A leucine on a helix near the target's C-terminus is the landmark of this binding site, a hydrophobic side chain set in a stretch rich in acidic residues. The target is a bacterial helix-turn-helix transcriptional regulator, and the designs ranked against it are variants of a 70-residue helical minibinder. Every structure here is predicted, and every verdict on binding is computed from those structures rather than measured.

Target sequence: MENFHHTGGCPIRDVLSKLGDKWTMLIMVTLKTNGTMRFCDIQKTIGDISQRMLTVTLRSLETDGLVIRKVYAEVPPRVEYSLTEMGHSLMPHIESLVGWALEHMADILERRGVQQEVD

Starting binder: SRKKSKILRAGEKVVVKFLGEEKLQELVEKVKKAENLFEGLLIYYRALMKKSPEAARTFALPILAAMYKQ

Modelled complex:
Amino acid sequence: MENFHHTGGCPIRDVLSKLGDKWTMLIMVTLKTNGTMRFCDIQKTIGDISQRMLTVTLRSLETDGLVIRKVYAEVPPRVEYSLTEMGHSLMPHIESLVGWALEHMADILERRGVQQEVD
Amino acid sequence: SRKKSKILRAGEKVVVKFLGEEKLQELVEKVKKAENLFEGLLIYYRALMKKSPEAARTFALPILAAMYKQ
């Protein structure tokens, strides 16, 4: 128990917190689905993300090695984003966690006292 | 209202592969009545889980994305 908290700045906690972040997940799913994309195309596909938030989140993902930014020497320069090999390797784990949540969704809602309905 | 998205079209192909065209036709009518994309994808997910949990899991990321968008 203490070893996990005692390490300070543990990369496990940092990675897990990203899995719970709305924009991180939406960006990764978008890149997984569509492949390489330009900034504006990512923003349009997600729809309700600000330019500031997309910039900050992409930088975080790039810093952690989950996304790669490529600049092509064109006029004007072309900038594209895609998942790295590491980023791609993370996606099956996210899929499994979501699957687990979906498998237990009715039970979880019942324990919360919320009636599950499908309209 | 709902638009038929790329994700729903991809989902139809998975449903046909594992459950057949007749079952897809039945499910599409239910998806048309769903309130949003999230609920529509759940209909395909639940149907696929009965036949192939592996096939159903291909909807996990689309469902996650739809959840965040509503």
């Amino acid at each position: 128990m203490e070893n996990f908290h005692h390490t300070g700045g543990c990369p496990i906690r940092d990675v897990l917190s990203k899995l719970g972040d709305k924009w991180t997940m939406l960006i990764m799913v978008t890149l997984k689905t569509n492949g390489t994309m330009r900034f504006c195309d990512i923003q349009k596909t997600i729809g309700d993300i600000s330019q500031r938030m997309l910039t900050v989140t992409l930088r975080s993902l790039e810093t952690d090695g989950l996304v790669i930014r490529k600049v092509y020497a064109e006029v004007p320069p072309r900038v594209e984003y895609s998942l790295t090999e590491m980023g791609h390797s993370l996606m099956p784990h996210i899929e499994s966690l979501v699957g687990w949540a979906l498998e237990h969704m009715a039970d979880i809602l019942e324990r919360r006292g919320v009636q599950q309905e499908v309209d | 209202s709902r638009k038929k998205s790329k994700i729903l079209r991809a989902g139809e192909k998975v449903v046909v592969k594992f459950l057949g065209e007749e079952k897809l036709q039945e499910l599409v009518e239910k998806v048309k009545k769903a309130e949003n994309l999230f609920e529509g994808l759940l209909i395909y997910y639940r149907a696929l889980m009965k036949k192939s949990p592996e096939a159903a899991r291909t909807f996990a990321l689309p469902i996650l994305a739809a959840m965040y968008k509503q």

That leucine is the target's Leu102, and in the starting complex it meets Tyr45 from binder helix 3 and Ile63 from binder helix 4. Helix 4 supplies the rest of the interface. Its Ala60 rests on target Glu95 and Val98, its Leu61 on Val29, Lys32, Met91, Ile94 and Glu95, and its Leu64 on Met25 and Val98. Near the helix's end, Tyr68 lies against target Lys22, Met25 and Leu26, while Lys69 touches target Ile46 and hydrogen-bonds to the backbone of Thr45.

Mutations are always in the binder, and each step is made from, and compared with, the best design so far, called the parent.

The first step combines Ile63 to Leu with Tyr68 to Gln, and predicted affinity decreases. In the parent, these residues cover target Leu102 and the patch formed by Lys22, Met25 and Leu26. The variant cannot be placed on the target with confidence, so its contacts are unknown. Replacing an aromatic ring with a polar amide plausibly costs hydrophobic packing, but either mutation could be responsible. Neither is kept.

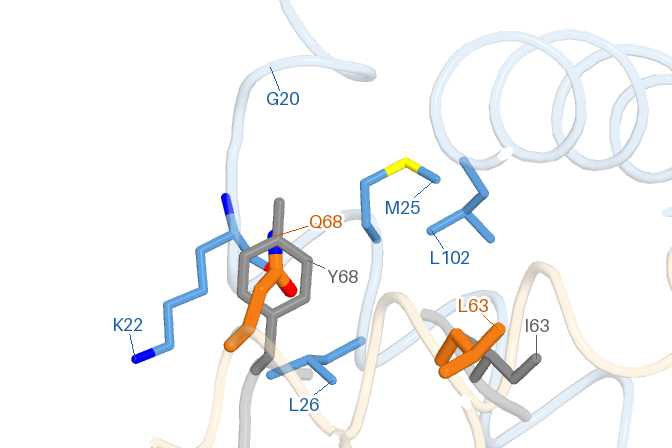
Tyr68 to Gln and Ile63 to Leu, with old side chains in gray, new ones in orange, and target residues including Lys22, Met25, Leu26 and Leu102 in blue. Each close-up shows one of several predicted models, with close polar atoms joined by dashes; the text follows the consensus of the predictions, so the two can differ.

Leu42 to Arg, in helix 3, is expected to give a much stronger binder. The leucine only grazes target Leu102 and Met105. Arginine lies along target Glu103, hydrogen-bonds to its backbone and forms a salt bridge with Asp107, while binder Phe38 gains contact with target Ala106. A long, positively charged side chain appears to suit this acidic stretch, reaching polar partners that leucine cannot use. This variant becomes the parent.

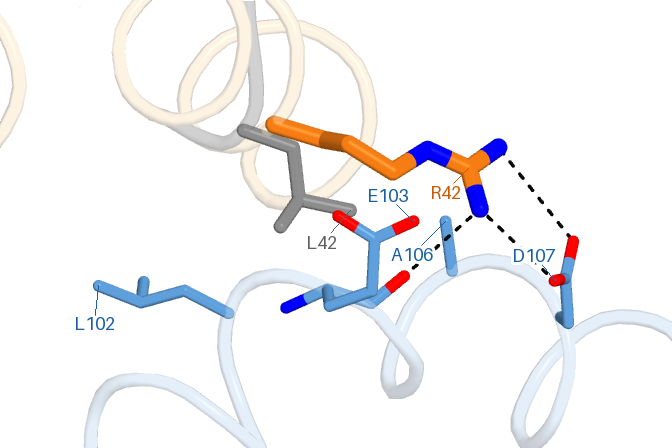
Leu42 to Arg beside target Leu102, Glu103, Ala106 and Asp107, with the old binder laid onto the new pose.

In helix 4, Ala65 to Glu is computed to be unfavorable. Alanine sits at the edge of target Leu26 and Val29, whereas glutamate finds no lasting partner, and the binder shifts. Its Phe38 moves from target Ala106 and Leu109 to Leu102, its Arg42 trades packing against target Glu103 for a salt bridge with it, and its Arg57 meets target Pro92. A charge next to hydrophobic residues may be what disturbs the fit. Ala65 stays.

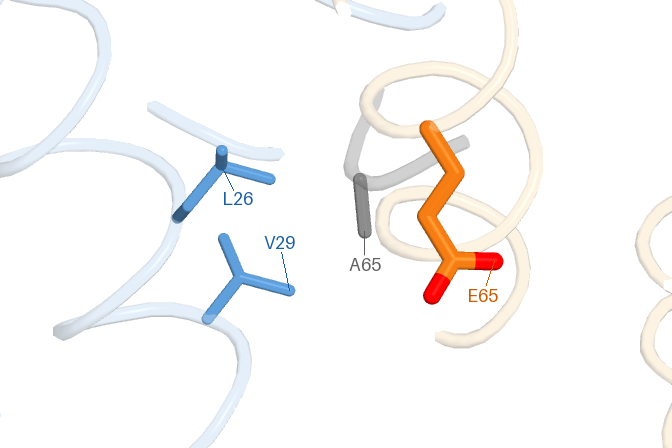
Ala65 to Glu near target Leu26 and Val29.

With Ser5 to Arg, in helix 1, predicted affinity increases. Neither side chain makes steady contact with the target, so the contacts do not explain the gain. Arg5 joins Arg42 in the parent.

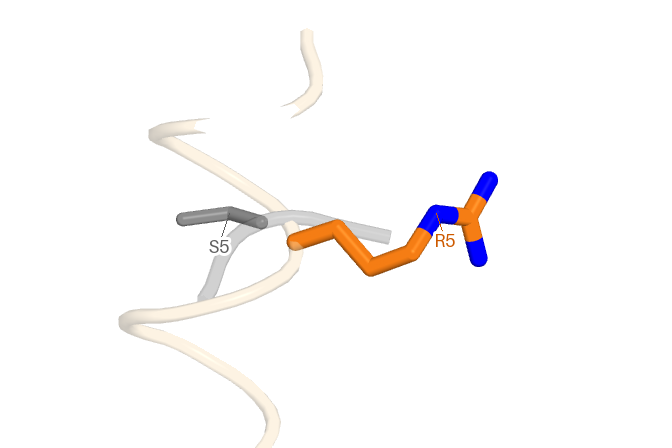
Ser5 to Arg, with no target residue close enough to be drawn.

Next door, Lys4 to Asn is predicted to be neutral. Both residues merely brush Glu117 in the target's C-terminal tail, which suggests that the lysine's charge contributes little there. The parent is unchanged.

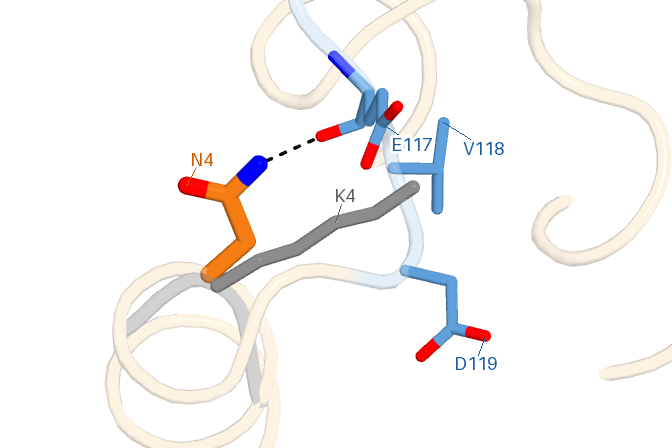
Lys4 to Asn near target Glu117, Val118 and Asp119.

The next step pairs Glu35 to Lys with Tyr68 to Leu, and the result is more likely to bind, by the model. Position 35, in a binder loop, goes from skimming target Glu117 to skimming Glu110. Tyr68 in this parent hydrogen-bonds to the backbone of target Leu19 and covers Lys22, Met25 and Leu26. The leucine keeps the Leu26 contact and uses its own backbone to hydrogen-bond to target Lys22. Reversing a charge near acidic residues could help, as could a more compact side chain at 68, but this step cannot separate the two. Both are carried forward.

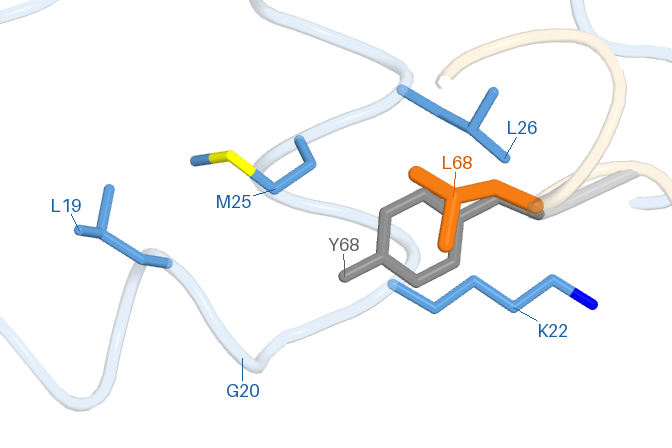
Tyr68 to Leu among target Leu19, Gly20, Lys22, Met25 and Leu26.

Leu68 to Phe, made alone, is predicted to be deleterious. The ring spreads over target Lys22, Met25 and Leu26 much as tyrosine does, but the backbone hydrogen bond to Lys22 disappears, and binder Arg57 loses its packing against target Glu95. Perhaps an aromatic ring is too bulky to let helix 4 settle as it does with leucine. Notice that touching more residues need not improve a design. The parent keeps Leu68.

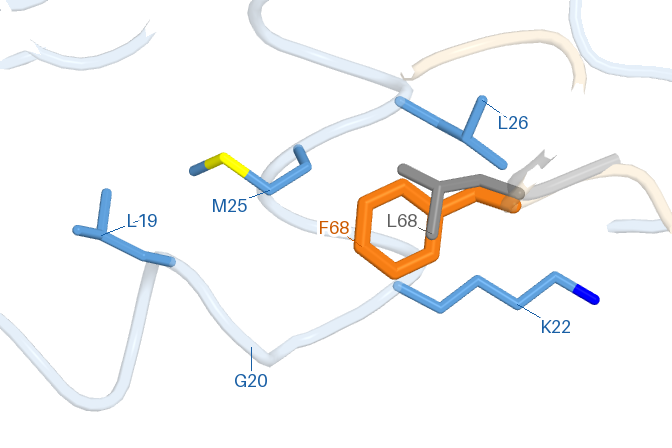
Leu68 to Phe among target Leu19, Gly20, Lys22, Met25 and Leu26.

Phe38 to Tyr together with Lys69 to Leu leaves predicted affinity about the same. Tyrosine occupies the same patch as phenylalanine, on target Met105, Ala106 and Leu109. Leucine at 69 retains the lysine's contact with target Leu26 but gives up Ile46 and the hydrogen bond to Thr45. Either those contacts matter little or the two mutations offset each other, and neither is adopted.

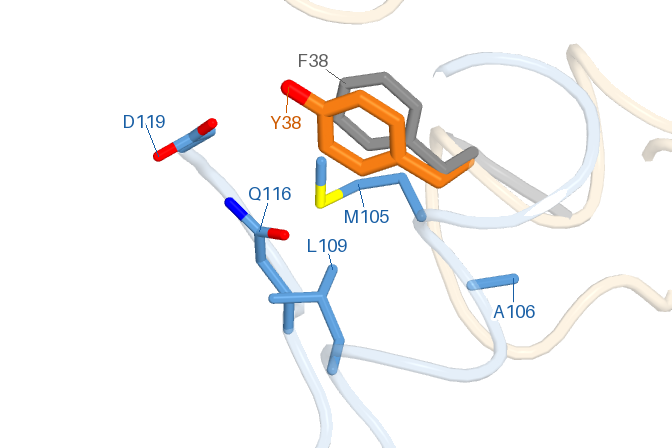
Phe38 to Tyr with target Met105, Ala106 and Leu109.

Shortening Leu41 to Val, in helix 3, is computed to make little difference. Valine still reaches target Leu102, and binder Ile63 comes into contact with that residue too, possibly making up for the smaller side chain. Leu41 remains.

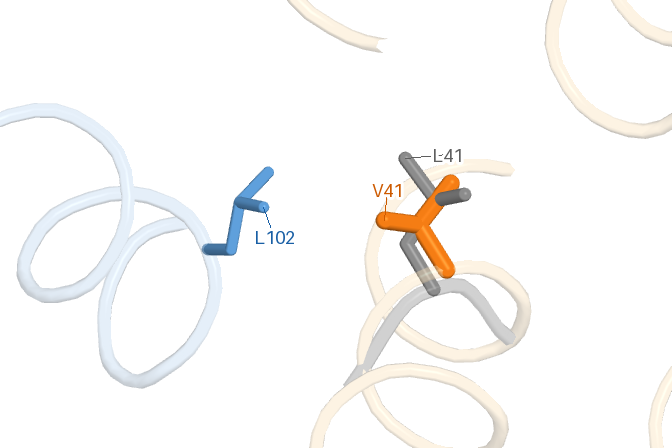
Leu41 to Val beside target Leu102.

Phe38 to Ile is expected to bind about as well as the parent. The branched aliphatic side chain meets target Met105, Ala106 and Leu109 just as the ring does, implying that this patch has no special need for an aromatic group. The mutation is not carried forward.

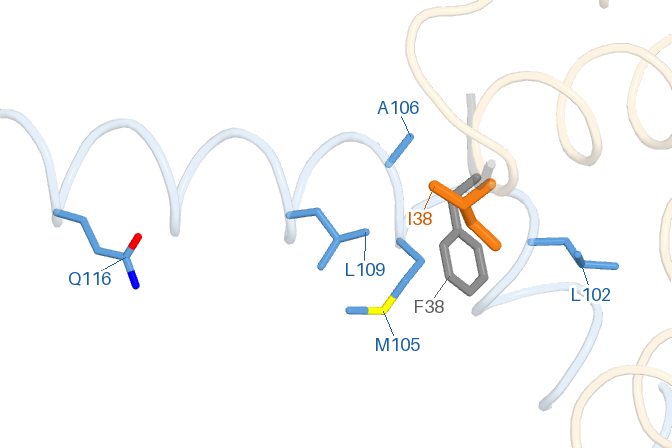
Phe38 to Ile with target Leu102, Met105, Ala106 and Leu109.

Back in helix 1, Lys4 to Val is neutral in the prediction. Lysine has no steady partner in the current parent, while valine rests on target Val118. Binder Arg5 also gains a salt bridge with target Asp119, and binder Asn36 lies against target Gln116, their backbones hydrogen-bonded. All these partners belong to the target's tail, which may be too mobile to offer much. Lys4 stays.

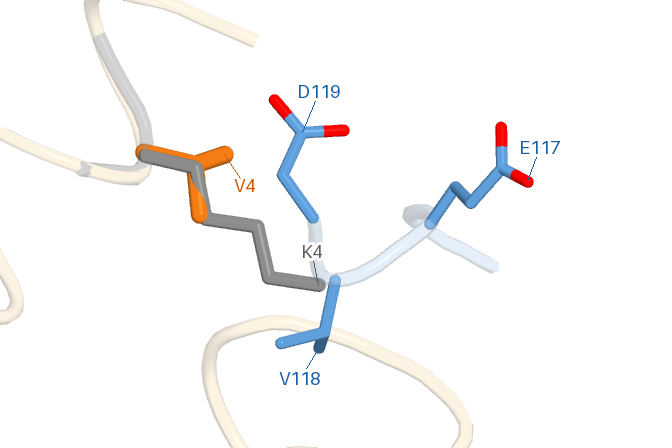
Lys4 to Val near target Glu117, Val118 and Asp119.

When the mutation is Arg46 to Lys, in helix 3, predicted affinity holds steady. Arginine forms a salt bridge with target Glu103, and lysine, despite the same charge, makes no persistent contact. The bridge therefore seems dispensable, as ion pairs exposed to water often are. The parent retains Arg46.

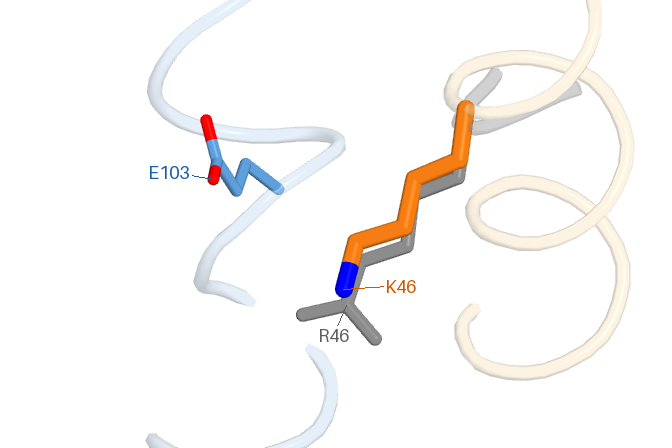
Arg46 to Lys beside target Glu103.

Phe38 to Leu is about as likely to bind as the parent, by the model. Leucine preserves the contacts with target Met105, Ala106 and Leu109, as tyrosine and isoleucine do, so hydrophobic bulk appears to count for more here than exact shape. Phe38 is left in place.

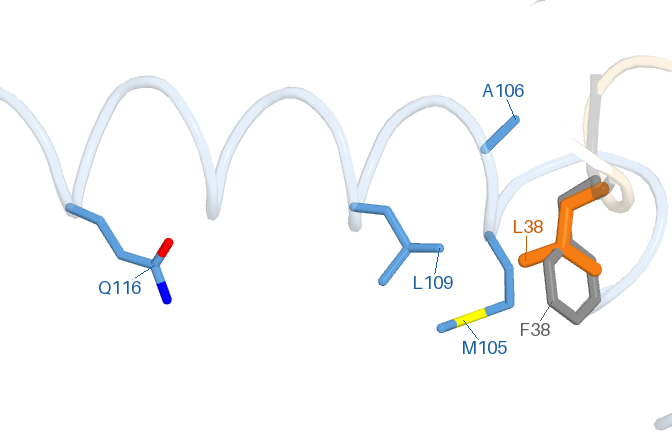
Phe38 to Leu with target Met105, Ala106 and Leu109.

Combining Arg46 to Tyr with Phe59 to Ser is predicted to be neutral. Tyrosine replaces the salt bridge to target Glu103 with a hydrogen bond and packing. In helix 4, serine hardly reaches target Leu102, on which the phenylalanine rests, but binder Ile63 moves into contact. Several binder residues surround Leu102, which may cushion the loss of one. Neither mutation is kept.

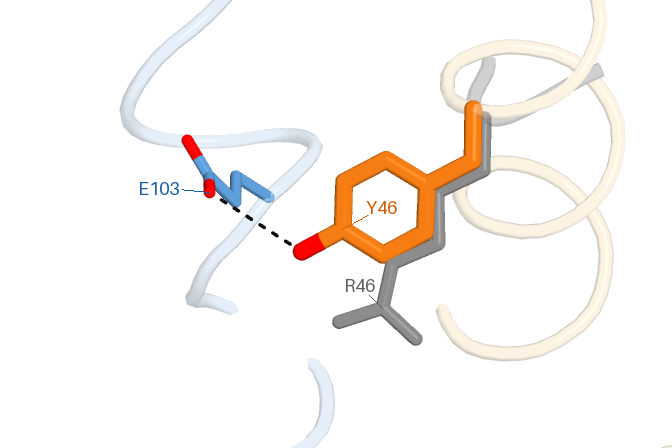
Arg46 to Tyr beside target Glu103.

Lys4 to Trp produces no appreciable change in computed affinity. Like the lysine, the large indole ring finds no stable contact with the target, so its extra surface apparently goes unused. The parent stands.

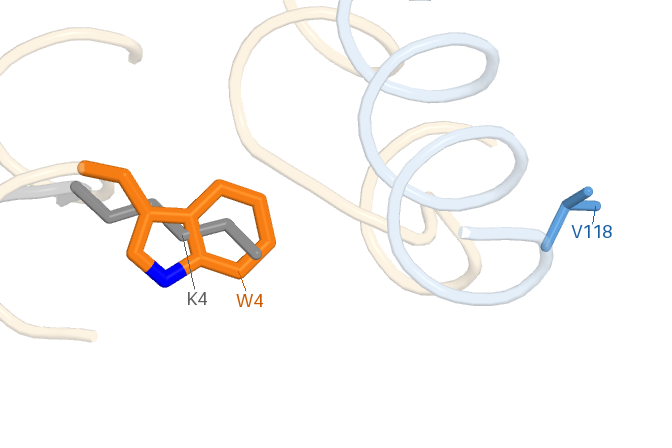
Lys4 to Trp near target Val118.

A variant carrying Asn36 to Gly and Arg57 to Lys is expected to be a comparable binder. In the loop, glycine loses the asparagine's faint contact with target Ala106. In helix 4, arginine both lies against target Glu95 and forms a salt bridge with it, whereas lysine only grazes it. This bridge also looks nonessential, although the glycine could be masking a cost. The pair is set aside.

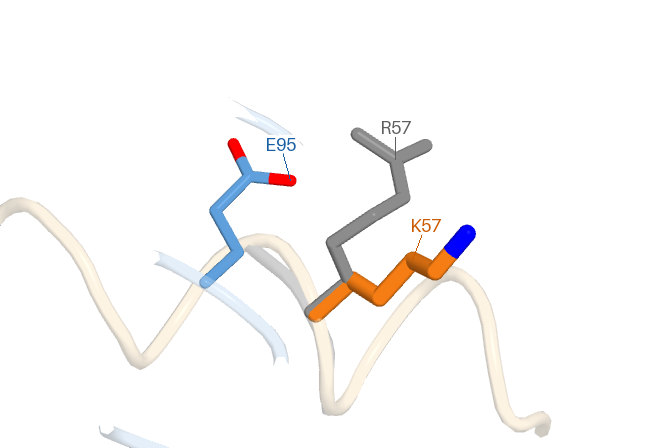
Arg57 to Lys beside target Glu95.

With Tyr45 to Lys and Leu68 to Lys, predicted affinity decreases sharply. In the parent, Tyr45 covers target Gly99 and Leu102, while Leu68 sits on target Leu26 and makes its backbone hydrogen bond to Lys22. No reliable pose emerges for the variant. The likely problem is that charges replace hydrophobic packing in two separate parts of the interface, though the share of each mutation is unknown. Both are dropped.

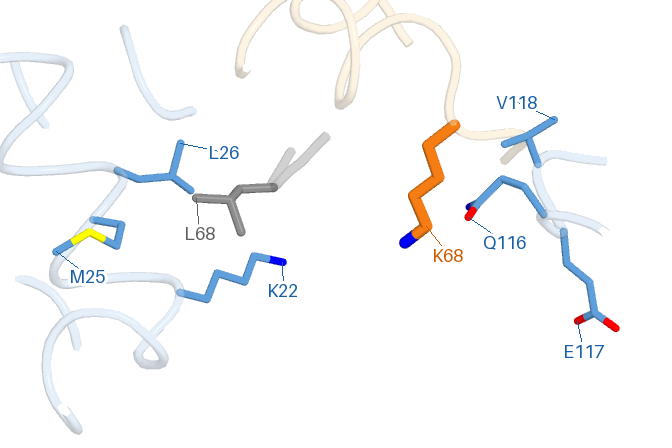
Leu68 to Lys near target Lys22, Met25 and Leu26, with the variant laid onto the parent's pose.

In the loop, Lys35 to Arg is computed to be neither favorable nor unfavorable. Arginine turns the lysine's passing contact with target Glu110 into a salt bridge, but at the rim of the interface, competition from water may cancel the benefit. Lys35 remains.

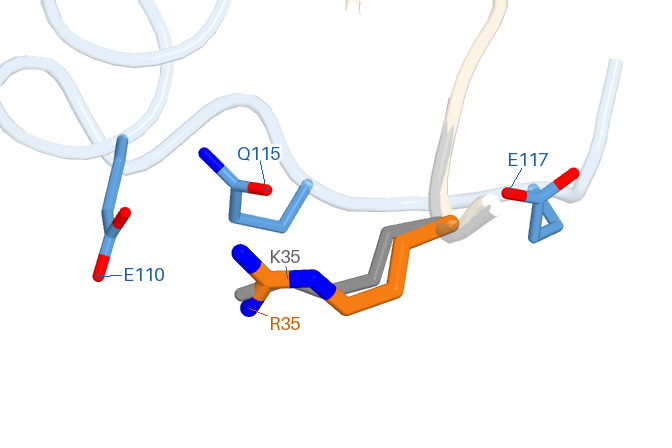
Lys35 to Arg near target Glu110, Gln115 and Glu117.

Lys4 to Tyr leaves the modelled affinity essentially where it is. Neither residue holds a contact with the target. Taken with asparagine, valine and tryptophan, tyrosine suggests that this position is largely indifferent to its side chain. The mutation is not kept.

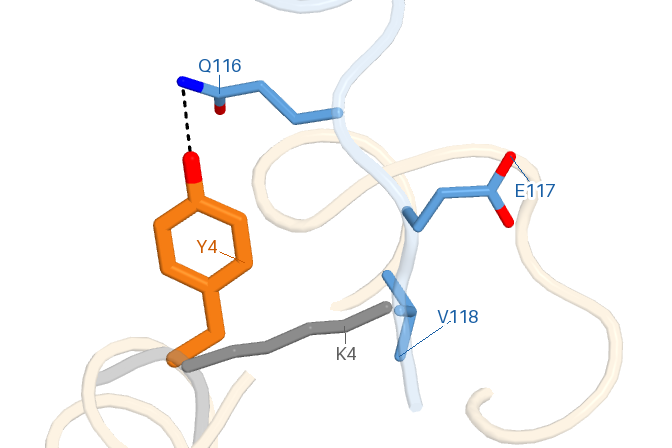
Lys4 to Tyr near target Gln116, Glu117 and Val118.

The best design of the series carries Ser5 to Arg, Glu35 to Lys, Leu42 to Arg and Tyr68 to Leu. It is expected to be a far stronger binder than the starting design, and its interface is predicted with confidence.

Final binder: SRKKRKILRAGEKVVVKFLGEEKLQELVEKVKKAKNLFEGLRIYYRALMKKSPEAARTFALPILAAMLKQ

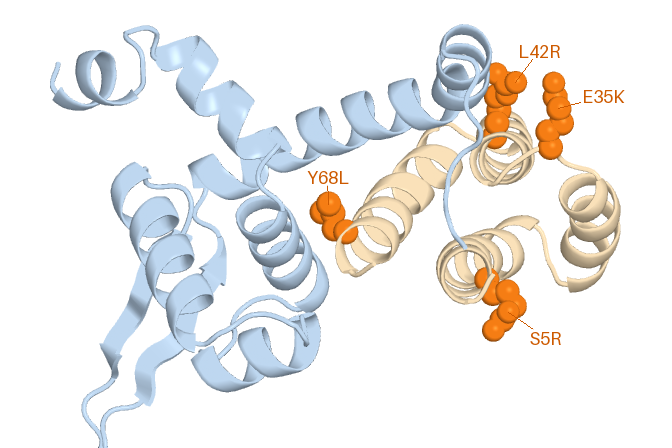
The whole final complex, with the target in pale blue, the binder in pale orange and the side chains that differ from the start as orange spheres.

Against this target, the predictions favor hydrophobic packing from binder helices 3 and 4, together with a well-placed positive charge. Arginine at binder position 42, engaging target Glu103 and Asp107, gives the largest predicted gain. Binder Leu41, Tyr45 and Phe59 surround target Leu102, and position 38 covers target Met105, Ala106 and Leu109 about equally well with any of the large aromatic or aliphatic residues tried. Along helix 4, Ala60, Leu61 and Leu64 cover target Val29, Met91, Glu95 and Val98, although no step tests them. At binder position 68, leucine against target Leu26 is preferred to phenylalanine.

The predictions also favor arginine at binder position 5, for no reason visible in the contacts, and show little reward for salt bridges from positions 35, 46 and 57 or for added contacts with the target's tail. They argue against glutamate at position 65, where a small alanine fits, and, on the evidence of paired mutations, against polar or charged replacements for the hydrophobic side chains at positions 45 and 68.